Biochemist: The target is a phage repressor protein from Microbacteriaceae, and the site we care about mixes helices and loops. What makes it hard chemically?

Structural biologist: It asks for several things at once. M47 and L77 are greasy and want to be covered. D43 and E75 are acidic and R46 is basic, so charges sit beside that grease. G37, G38, S39 and G78 have little side chain to grip, which leaves their backbone as a main handle. A binder has to satisfy all of this together.

Biochemist: And what are we relying on?

Structural biologist: Computation only: the structures and the outcomes are all predicted, and nobody has measured binding here. The binder is a nanobody, and its residues are numbered sequentially along the chain.

Biochemist: Here are the two chains.

Target sequence: MTTYQPRLADTLSRMETRSARFNAAVGKQLRAEIAAGGSNITDMARMIGIARSALDNYVTGKRAIPIPIAYKVCESLGIDPHVVVARAEERFATETRHTAAR
Starting nanobody: QVQLQESGGGLVQAGGSLRLSCTASGRDSNLNAMGWFRQAPGKEREFVATVQMIGRRTDYADSVKGRFTISRDNAKNTVYLQMNSLKPEDTAVYYCAASRTIRLRSVDDANYWGQGTQVTVSS

Predicted complex (target, then binder):
Amino acid sequence: MTTYQPRLADTLSRMETRSARFNAAVGKQLRAEIAAGGSNITDMARMIGIARSALDNYVTGKRAIPIPIAYKVCESLGIDPHVVVARAEERFATETRHTAAR
Amino acid sequence: QVQLQESGGGLVQAGGSLRLSCTASGRDSNLNAMGWFRQAPGKEREFVATVQMIGRRTDYADSVKGRFTISRDNAKNTVYLQMNSLKPEDTAVYYCAASRTIRLRSVDDANYWGQGTQVTVSS
Repeated sequence: MTTYQPRLADTLSRMETRSARFNAAVGKQLRAEIAAGGSNITDMARMIGIARSALDNYVTGKRAIPIPIAYKVCESLGIDPHVVVARAEERFATETRHTAAR
Repeated sequence: QVQLQESGGGLVQAGGSLRLSCTASGRDSNLNAMGWFRQAPGKEREFVATVQMIGRRTDYADSVKGRFTISRDNAKNTVYLQMNSLKPEDTAVYYCAASRTIRLRSVDDANYWGQGTQVTVSS
């Protein structure tokens, strides 16, 4: 009798790279700042001149966030990009420590 | 670069209504908020109302909530302030303001100012 074994490639594809996790942290932070500023993804995409689906992919971590896009979001919100990066770094560091401690 | 033109001020009895208009003209494609501030004699200029030019978010000073309504005409870069149930303490010069960001709640948020329009509410 032969039991089915999950393919190793499927197991490894669940692991996130460190850079992908940081990109996701920045995207999550940008999404939070958009909401806190009283806007939404649809309106912010119009403000910065890109498709809504493109911005959604950036802020959910489905695609790497271009630096110019992050800058334009911050500019429209009237927030310093360094503040967003610092908050994203705190989120990333906290999540990394928590994962490593387990 | 951007000029803001207010209209609609005047004299009105307490309990009455006025509608202010402000039109932005000139070249700055990045106006993201417009709004109204007011200044009574001897007082600091204070926030009244704001609206985002893209989207629908509005915000009001507590002293005018439920009485004043800000609205916009996207096609004309124009905002309106409907002022109902006016009180003598609403007497002030009303200034239109515009910002390149969606933030317009303090004087320092504004990039552009109108010249102001007088609103006088008599007892």

Structural biologist: In the starting model, the binder's N32 in CDR1 rests on M47. In CDR2, the Q52 side chain hydrogen-bonds to the backbone of G38, I54 covers D43, R46 and M47, and R57 lies against G38. In CDR3, T101 touches G78, while I102 sits on G37, M47 and L77 and pairs backbone to backbone with S76.

Biochemist: Start with T101S in CDR3, where the threonine touches the target's G78. Is that bad news for binding?

Structural biologist: Yes, predicted binding suffers badly, so the starting design stands. The model can't settle on a placement for the variant, so there are no new contacts to read. Serine is only a methyl group smaller, and the contacts don't explain so large a drop.

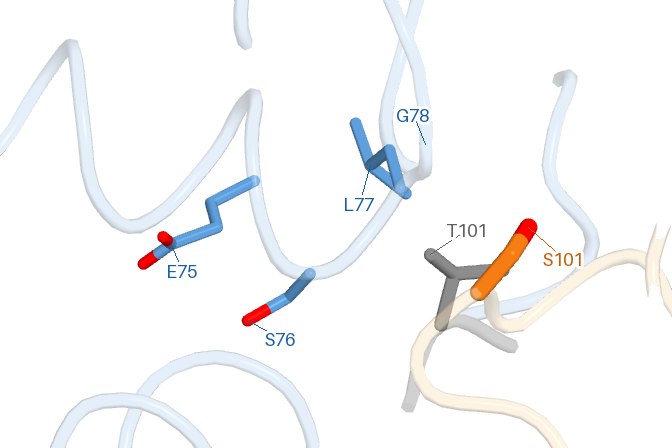
Close-up of T101S laid onto the earlier design's pose, near target residues E75, S76, L77 and G78, with the old side chain in gray, the new one in orange and the target in blue. The close-ups each come from a single predicted structure, whose polar contacts are dashed; the discussion ignores those that don't recur across predictions.

Biochemist: Next, R56D in CDR2. That arginine has no steady contact with the target, and the mutation reverses its charge. Is the variant worth synthesizing if I want tighter binding?

Structural biologist: Likely yes; it is predicted to bind better, and D56 is carried forward in the new best design so far. D56 doesn't touch the target steadily either. Its neighbor R57 now also rests on S39, so the benefit may be indirect, but the contacts don't settle it.

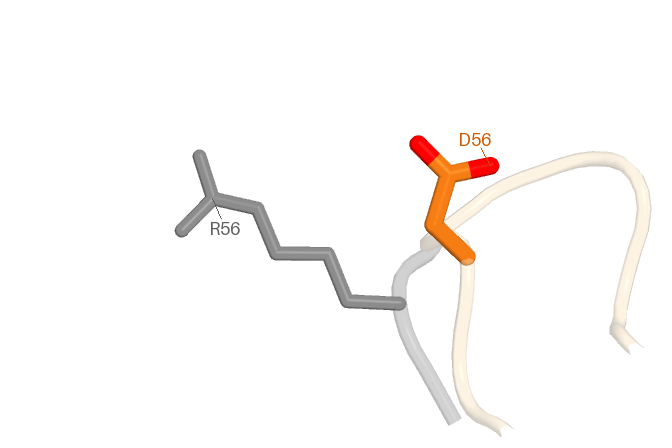
Close-up of R56D, with no target residue close enough to be drawn.

Biochemist: Now a triple: I54D, I102T and R103Y. I54 covers D43, R46 and M47; I102 covers G37, M47 and L77 and has its backbone pairing with S76; the R103 side chain hydrogen-bonds to the backbone of G78. Does this improve, impair or maintain binding?

Structural biologist: It likely impairs it, and by a wide margin, so we keep the previous design. No reliable pose comes out. Two greasy side chains over M47 become polar, which probably hurts, though the three changes can't be separated.

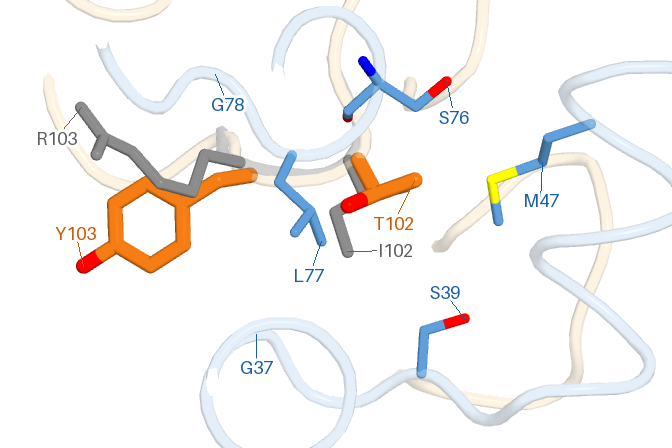
Close-up of I102T and R103Y laid onto the earlier design's pose, near target residues G37, S39, M47, S76, L77 and G78.

Biochemist: Staying in CDR2: I54W, G55R and R57K. I54 has the contacts we just described, and G55 only grazes D43. R57 reaches the backbone of G38 with its side chain, rests on S39 and forms a salt bridge with D43. True or false: this variant binds less tightly than the best design so far?

Structural biologist: True, by prediction, and much less tightly. The variant is set aside, with no trustworthy pose to inspect. Two of the new side chains are far bulkier than the old ones, so crowding is a fair guess, but we can't say which mutation does the harm.

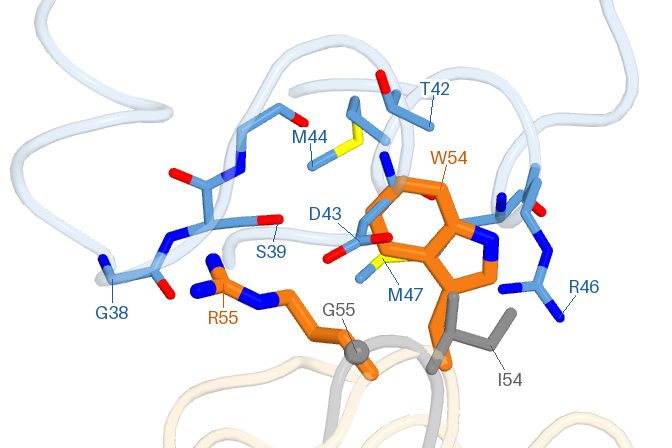
Close-up of I54W and G55R laid onto the earlier design's pose, near target residues G38, S39, N40, T42, D43, M44, R46 and M47.

Biochemist: Then take G55 alone, with the small change G55S. The glycine makes only slight contact with D43. Up, down or flat?

Structural biologist: Down, and steeply, in the prediction; glycine stays. The binding mode is lost from the model. As this is a single mutation, the effect belongs to position 55: there is probably little room for even a small side chain, or the loop needs glycine's flexibility.

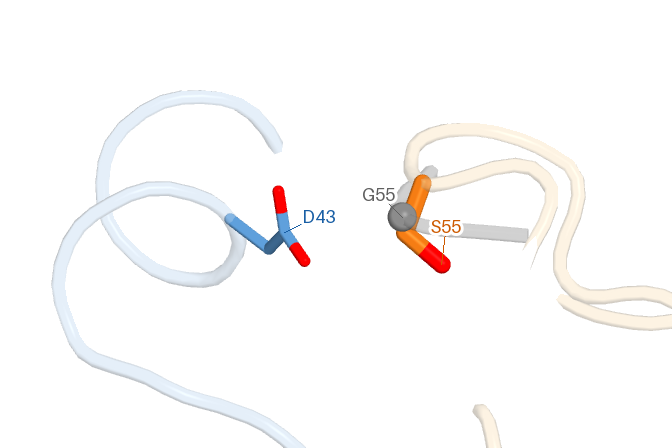
Close-up of G55S, near target residue D43.

Biochemist: Another triple: Q52W, I54V and T101S. The Q52 side chain hydrogen-bonds to the backbone of G37 and G38, I54 covers D43, R46 and M47, and T101 touches L77 and G78. Is this bad news?

Structural biologist: No, good news: binding is predicted to rise, and W52, V54 and S101 all enter the new best design. W52 lies across G38 and S39, V54 keeps all three of I54's contacts, and S101 moves to S76. Elsewhere, R100 gains a salt bridge with E75 and N32 a hydrogen bond to S76, while R57 loses S39 and I102 loses G37. The broad tryptophan may suit a surface with few side chains, but the credit is shared. S101 is accepted here although T101S failed alone, so its effect seems to depend on its surroundings.

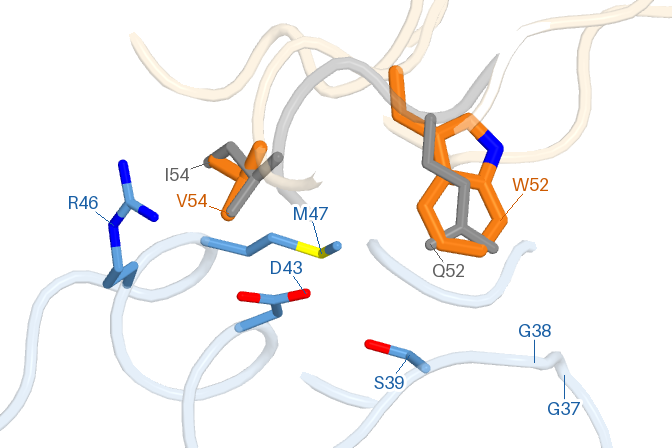
Close-up of I54V and Q52W, near target residues G37, G38, S39, D43, R46 and M47.

Biochemist: From there, V54L, G55Q and R100Q. V54 sits on D43, R46 and M47, G55 grazes D43, and R100 holds E75 through packing and a salt bridge. Worth synthesizing?

Structural biologist: Probably not; it is expected to bind far worse, and the best design so far is unchanged. The model offers no firm pose. Glutamine at 100 can't form the salt bridge with E75, and glutamine at 55 adds bulk where serine already failed. Either could contribute.

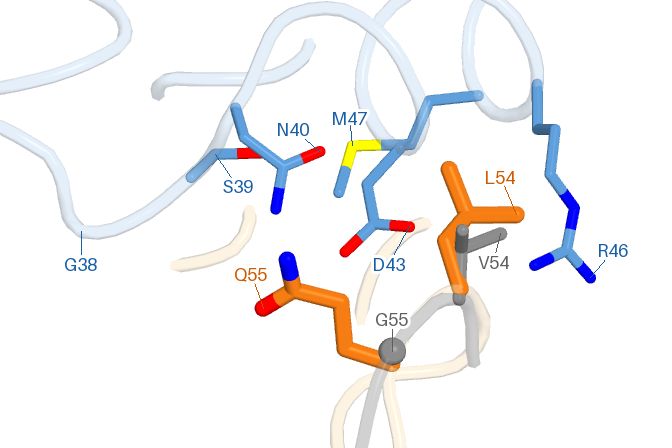
Close-up of V54L and G55Q laid onto the earlier design's pose, near target residues G38, S39, N40, D43, R46 and M47.

Biochemist: What about R57P, R100Y and I102F? R57 now only brushes G38, R100 pairs with E75, and I102 covers M47 and L77 while its backbone bonds with S76. Improve, impair or maintain?

Structural biologist: Likely impair, severely, so none of the three is kept. The interface can't be placed with confidence. Tyrosine gives up the positive charge facing E75, and phenylalanine is larger than isoleucine, but the blame stays shared.

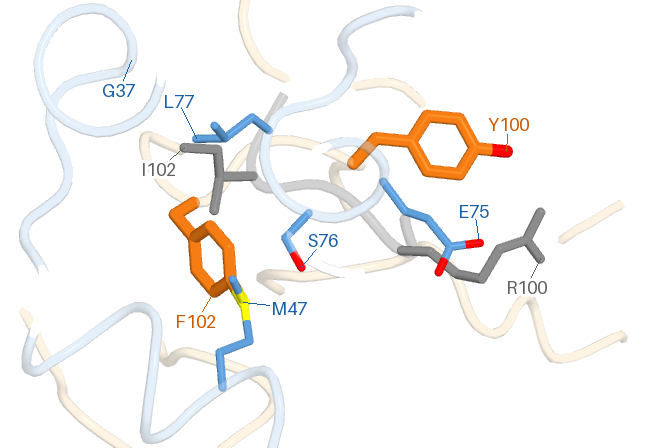
Close-up of I102F and R100Y, near target residues G37, M47, E75, S76 and L77.

Biochemist: Now N32Y, W52T and V54Y. N32 touches M47 and hydrogen-bonds to S76, W52 covers G38 and S39, and V54 covers D43, R46 and M47. True or false: it binds less tightly than the best design so far?

Structural biologist: True, as modelled, and the loss is large. The earlier design holds. No contacts can be assigned to the new residues. Threonine is much smaller than the tryptophan it replaces, while tyrosine is much larger than valine, so the fit probably suffers at more than one point.

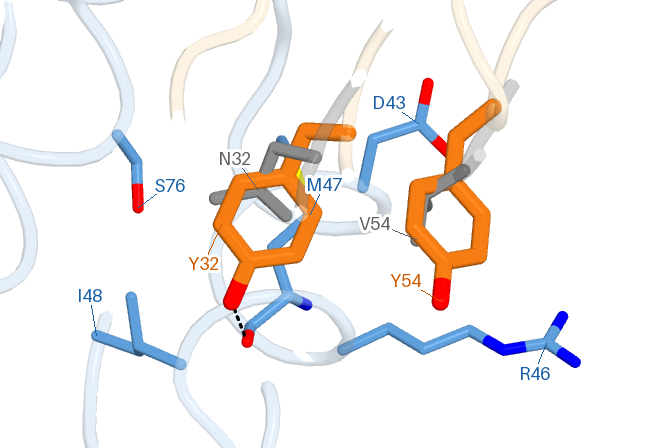
Close-up of V54Y and N32Y, near target residues D43, R46, M47, I48 and S76.

Biochemist: A more conservative set in CDR3: R100K, I102V and R103T. R100 pairs with E75, I102 covers M47 and L77 and bonds with S76 through its backbone, and R103 rests on G78. Up, down or flat?

Structural biologist: Down, again by a lot in the prediction, and the arginines and isoleucine stay. The pose becomes unreliable. Lysine keeps the positive charge at 100, so charge there is not enough to rescue this combination. Valine covers less grease and threonine is much shorter than arginine, but we can't rank the three.

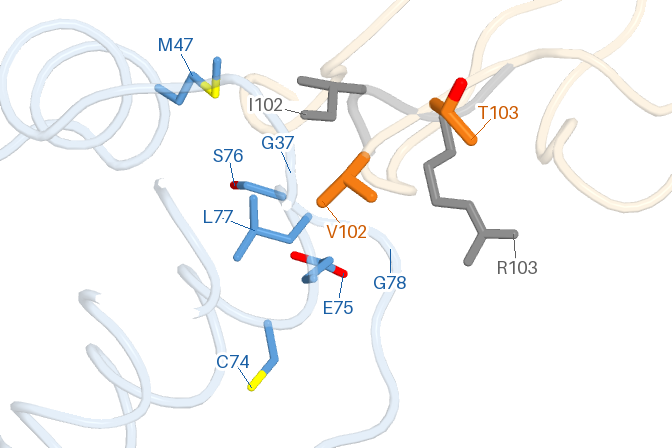
Close-up of I102V and R103T laid onto the earlier design's pose, near target residues G37, M47, C74, E75, S76, L77 and G78.

Biochemist: Consider S101E by itself. The serine touches the target's S76. Is glutamate bad news there?

Structural biologist: Yes, predicted binding falls sharply, and S101 remains. The model finds no stable arrangement. This is a single mutation, so the cost is position 101's own. A likely reason is that it brings a negative charge close to the acidic E75.

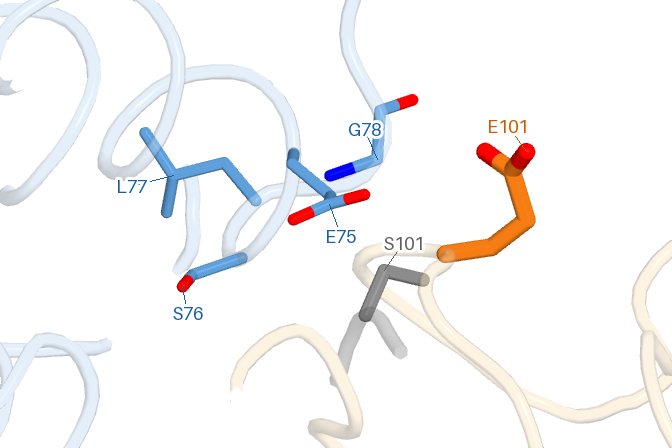
Close-up of S101E laid onto the earlier design's pose, near target residues E75, S76, L77 and G78.

Biochemist: Next, S29L, V54I and R57H. S29 has no steady contact, V54 covers D43, R46 and M47, and R57 just brushes G38. Worth synthesizing for tighter binding?

Structural biologist: Likely yes: binding is predicted to improve, so L29, I54 and H57 join the new best design. I54 makes the same three contacts as valine, while L29 and H57 have no steady ones. Isoleucine offers slightly more greasy surface, which may help, but the contacts don't show which mutation matters.

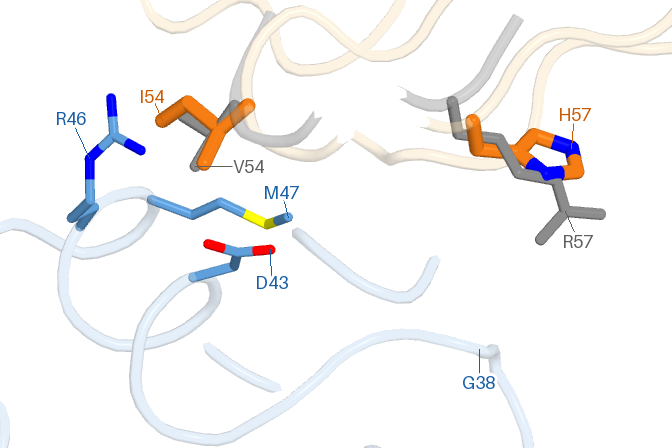
Close-up of V54I and R57H, near target residues G38, D43, R46 and M47.

Biochemist: Then G55R, R100L and R103Q. G55 grazes D43, R100 pairs with E75, and R103 rests on G78 and hydrogen-bonds to its backbone. Improve, impair or maintain?

Structural biologist: Likely impair, and heavily; the variant is dropped. Its binding mode can't be pinned down. Leucine can't answer E75's charge, and arginine puts a long side chain where glycine sits, so there are at least two plausible causes.

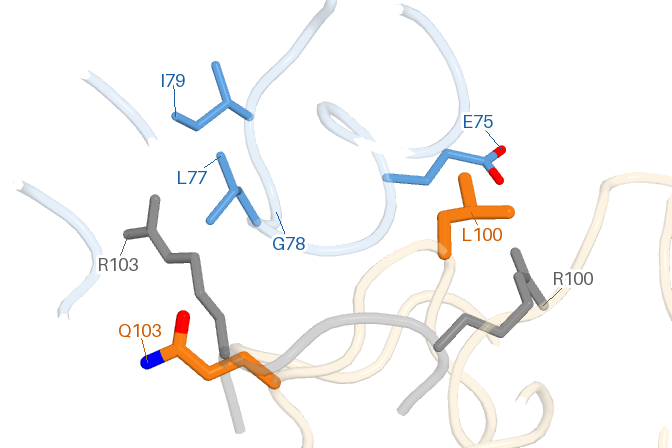
Close-up of R103Q and R100L, near target residues E75, L77, G78 and I79.

Biochemist: How about L29I, W52Q and H57G? Only W52 has steady contacts, with G38 and S39. True or false: this binds less tightly than the best design so far?

Structural biologist: True, and far less tightly by prediction, so W52 stays with L29 and H57. None of the three new residues touches the target steadily. The clearest change is the loss of the tryptophan's broad surface, though the other two mutations may contribute.

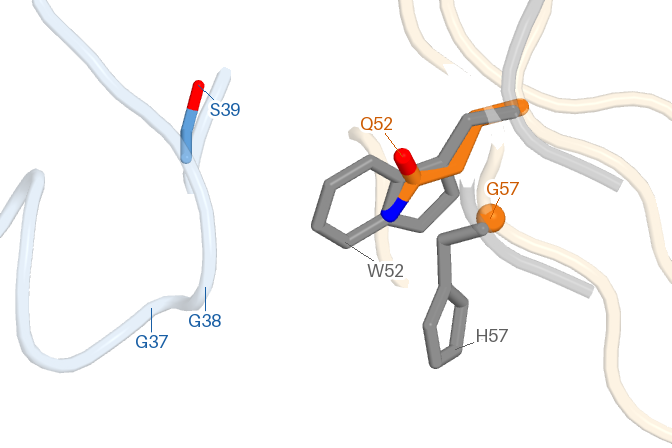
Close-up of W52Q and H57G, near target residues G37, G38 and S39.

Biochemist: And I54L, R100G and S101V? I54 covers D43, R46 and M47, R100 pairs with E75, and S101 touches S76. Up, down or flat?

Structural biologist: Down, with a large predicted loss, and the best design so far is unaltered. There is no dependable pose. Glycine removes the whole side chain that met E75, a likely contributor. Leucine is as greasy as isoleucine but shaped differently, and its own effect stays unresolved.

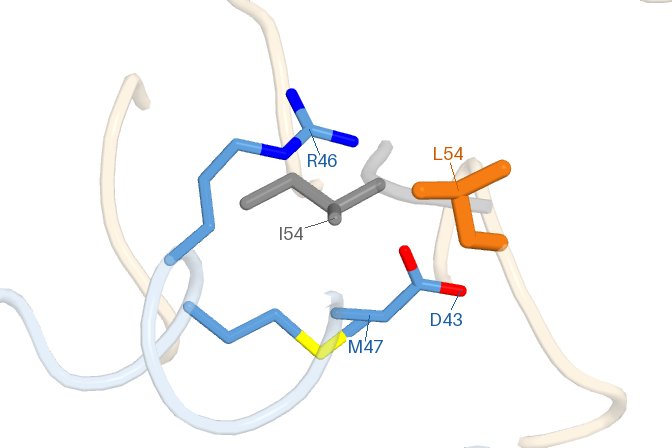
Close-up of I54L, near target residues D43, R46 and M47.

Biochemist: Let's isolate one of those: R100Y alone. The arginine packs against E75 and forms a salt bridge with it. Bad news?

Structural biologist: Yes, binding is predicted to weaken, though less drastically than in many of the others. R100 is retained. Y100 still packs against E75, but the salt bridge is gone. With nothing else changed, the lost charge pairing is the likely reason.

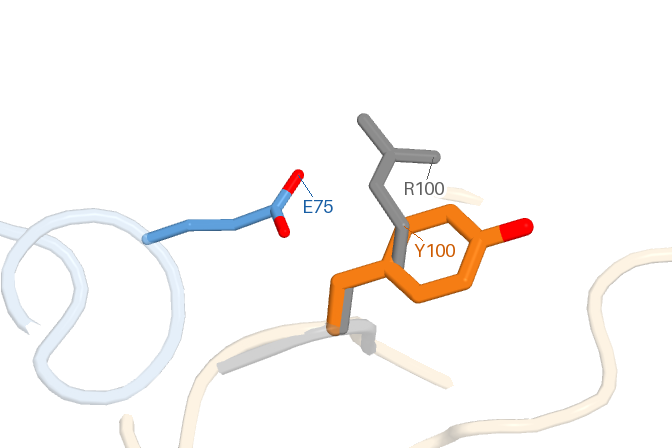
Close-up of R100Y, near target residue E75.

Biochemist: One more in CDR3: R100S, S101D and R103K. R100 pairs with E75, S101 touches S76, and R103 rests on G78 and hydrogen-bonds to its backbone. Worth synthesizing?

Structural biologist: Probably not; the model expects much weaker binding and can't place the loop securely. The set removes a positive charge near E75 and adds a negative one, which probably works against the site. Lysine's part at 103 can't be separated out.

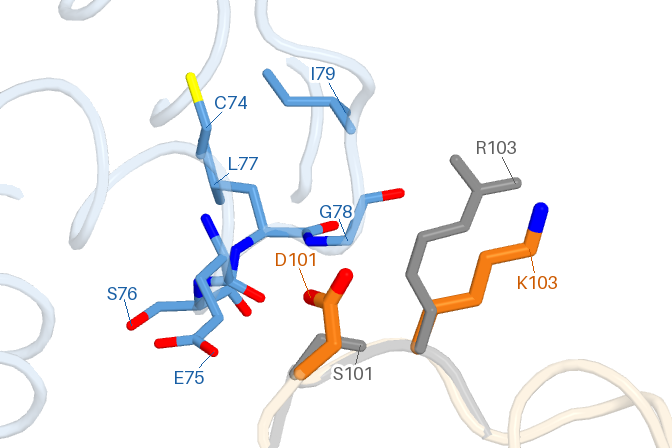
Close-up of S101D and R103K laid onto the earlier design's pose, near target residues C74, E75, S76, L77, G78 and I79.

Biochemist: So which design is the overall best?

Structural biologist: The one with S29L, Q52W, R56D, R57H and T101S relative to the start, and with isoleucine back at 54. It is predicted to bind far better than the starting nanobody, with a confidently modelled interface.

Final nanobody: QVQLQESGGGLVQAGGSLRLSCTASGRDLNLNAMGWFRQAPGKEREFVATVWMIGDHTDYADSVKGRFTISRDNAKNTVYLQMNSLKPEDTAVYYCAASRSIRLRSVDDANYWGQGTQVTVSS

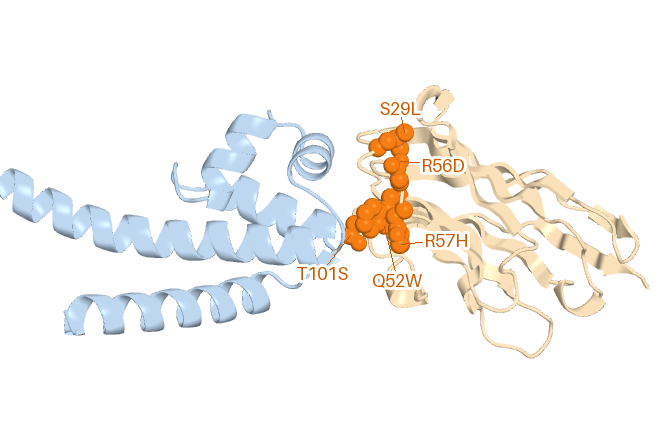
The whole final complex, with the target in pale blue, the binder in pale orange, and the side chains that differ from the start as orange spheres.

Biochemist: What does this target want from a binder?

Structural biologist: The predictions favor a compact, branched greasy residue at 54, over D43, R46 and M47. Isoleucine and valine both appear in favored designs; aspartate, tryptophan, tyrosine and leucine appear only in failed combinations. Isoleucine also looks best at 102, over M47 and L77, though its replacements were never tested alone.

Biochemist: And the charged and small positions?

Structural biologist: Keep arginine at 100 to pair with E75; losing that charge costs binding even as a single mutation. Keep 101 small and avoid acids there, remembering that serine helped only in company. Keep glycine at 55, where even serine fails alone. Arginine at 103 suits the backbone of G78, and N32 suits M47 and S76, but the evidence for both comes from combinations.

Biochemist: What about the rest of CDR2 and position 29?

Structural biologist: A broad aromatic at 52 seems to suit G38 and S39, again judged only in combinations. Aspartate at 56 helps on its own without touching the target, for reasons the contacts don't show. Leucine at 29 and histidine at 57 came along with a favored set, so treat them as compatible rather than proven. Above all, avoid bulk at 55, negative charge beside E75, and polar swaps over M47.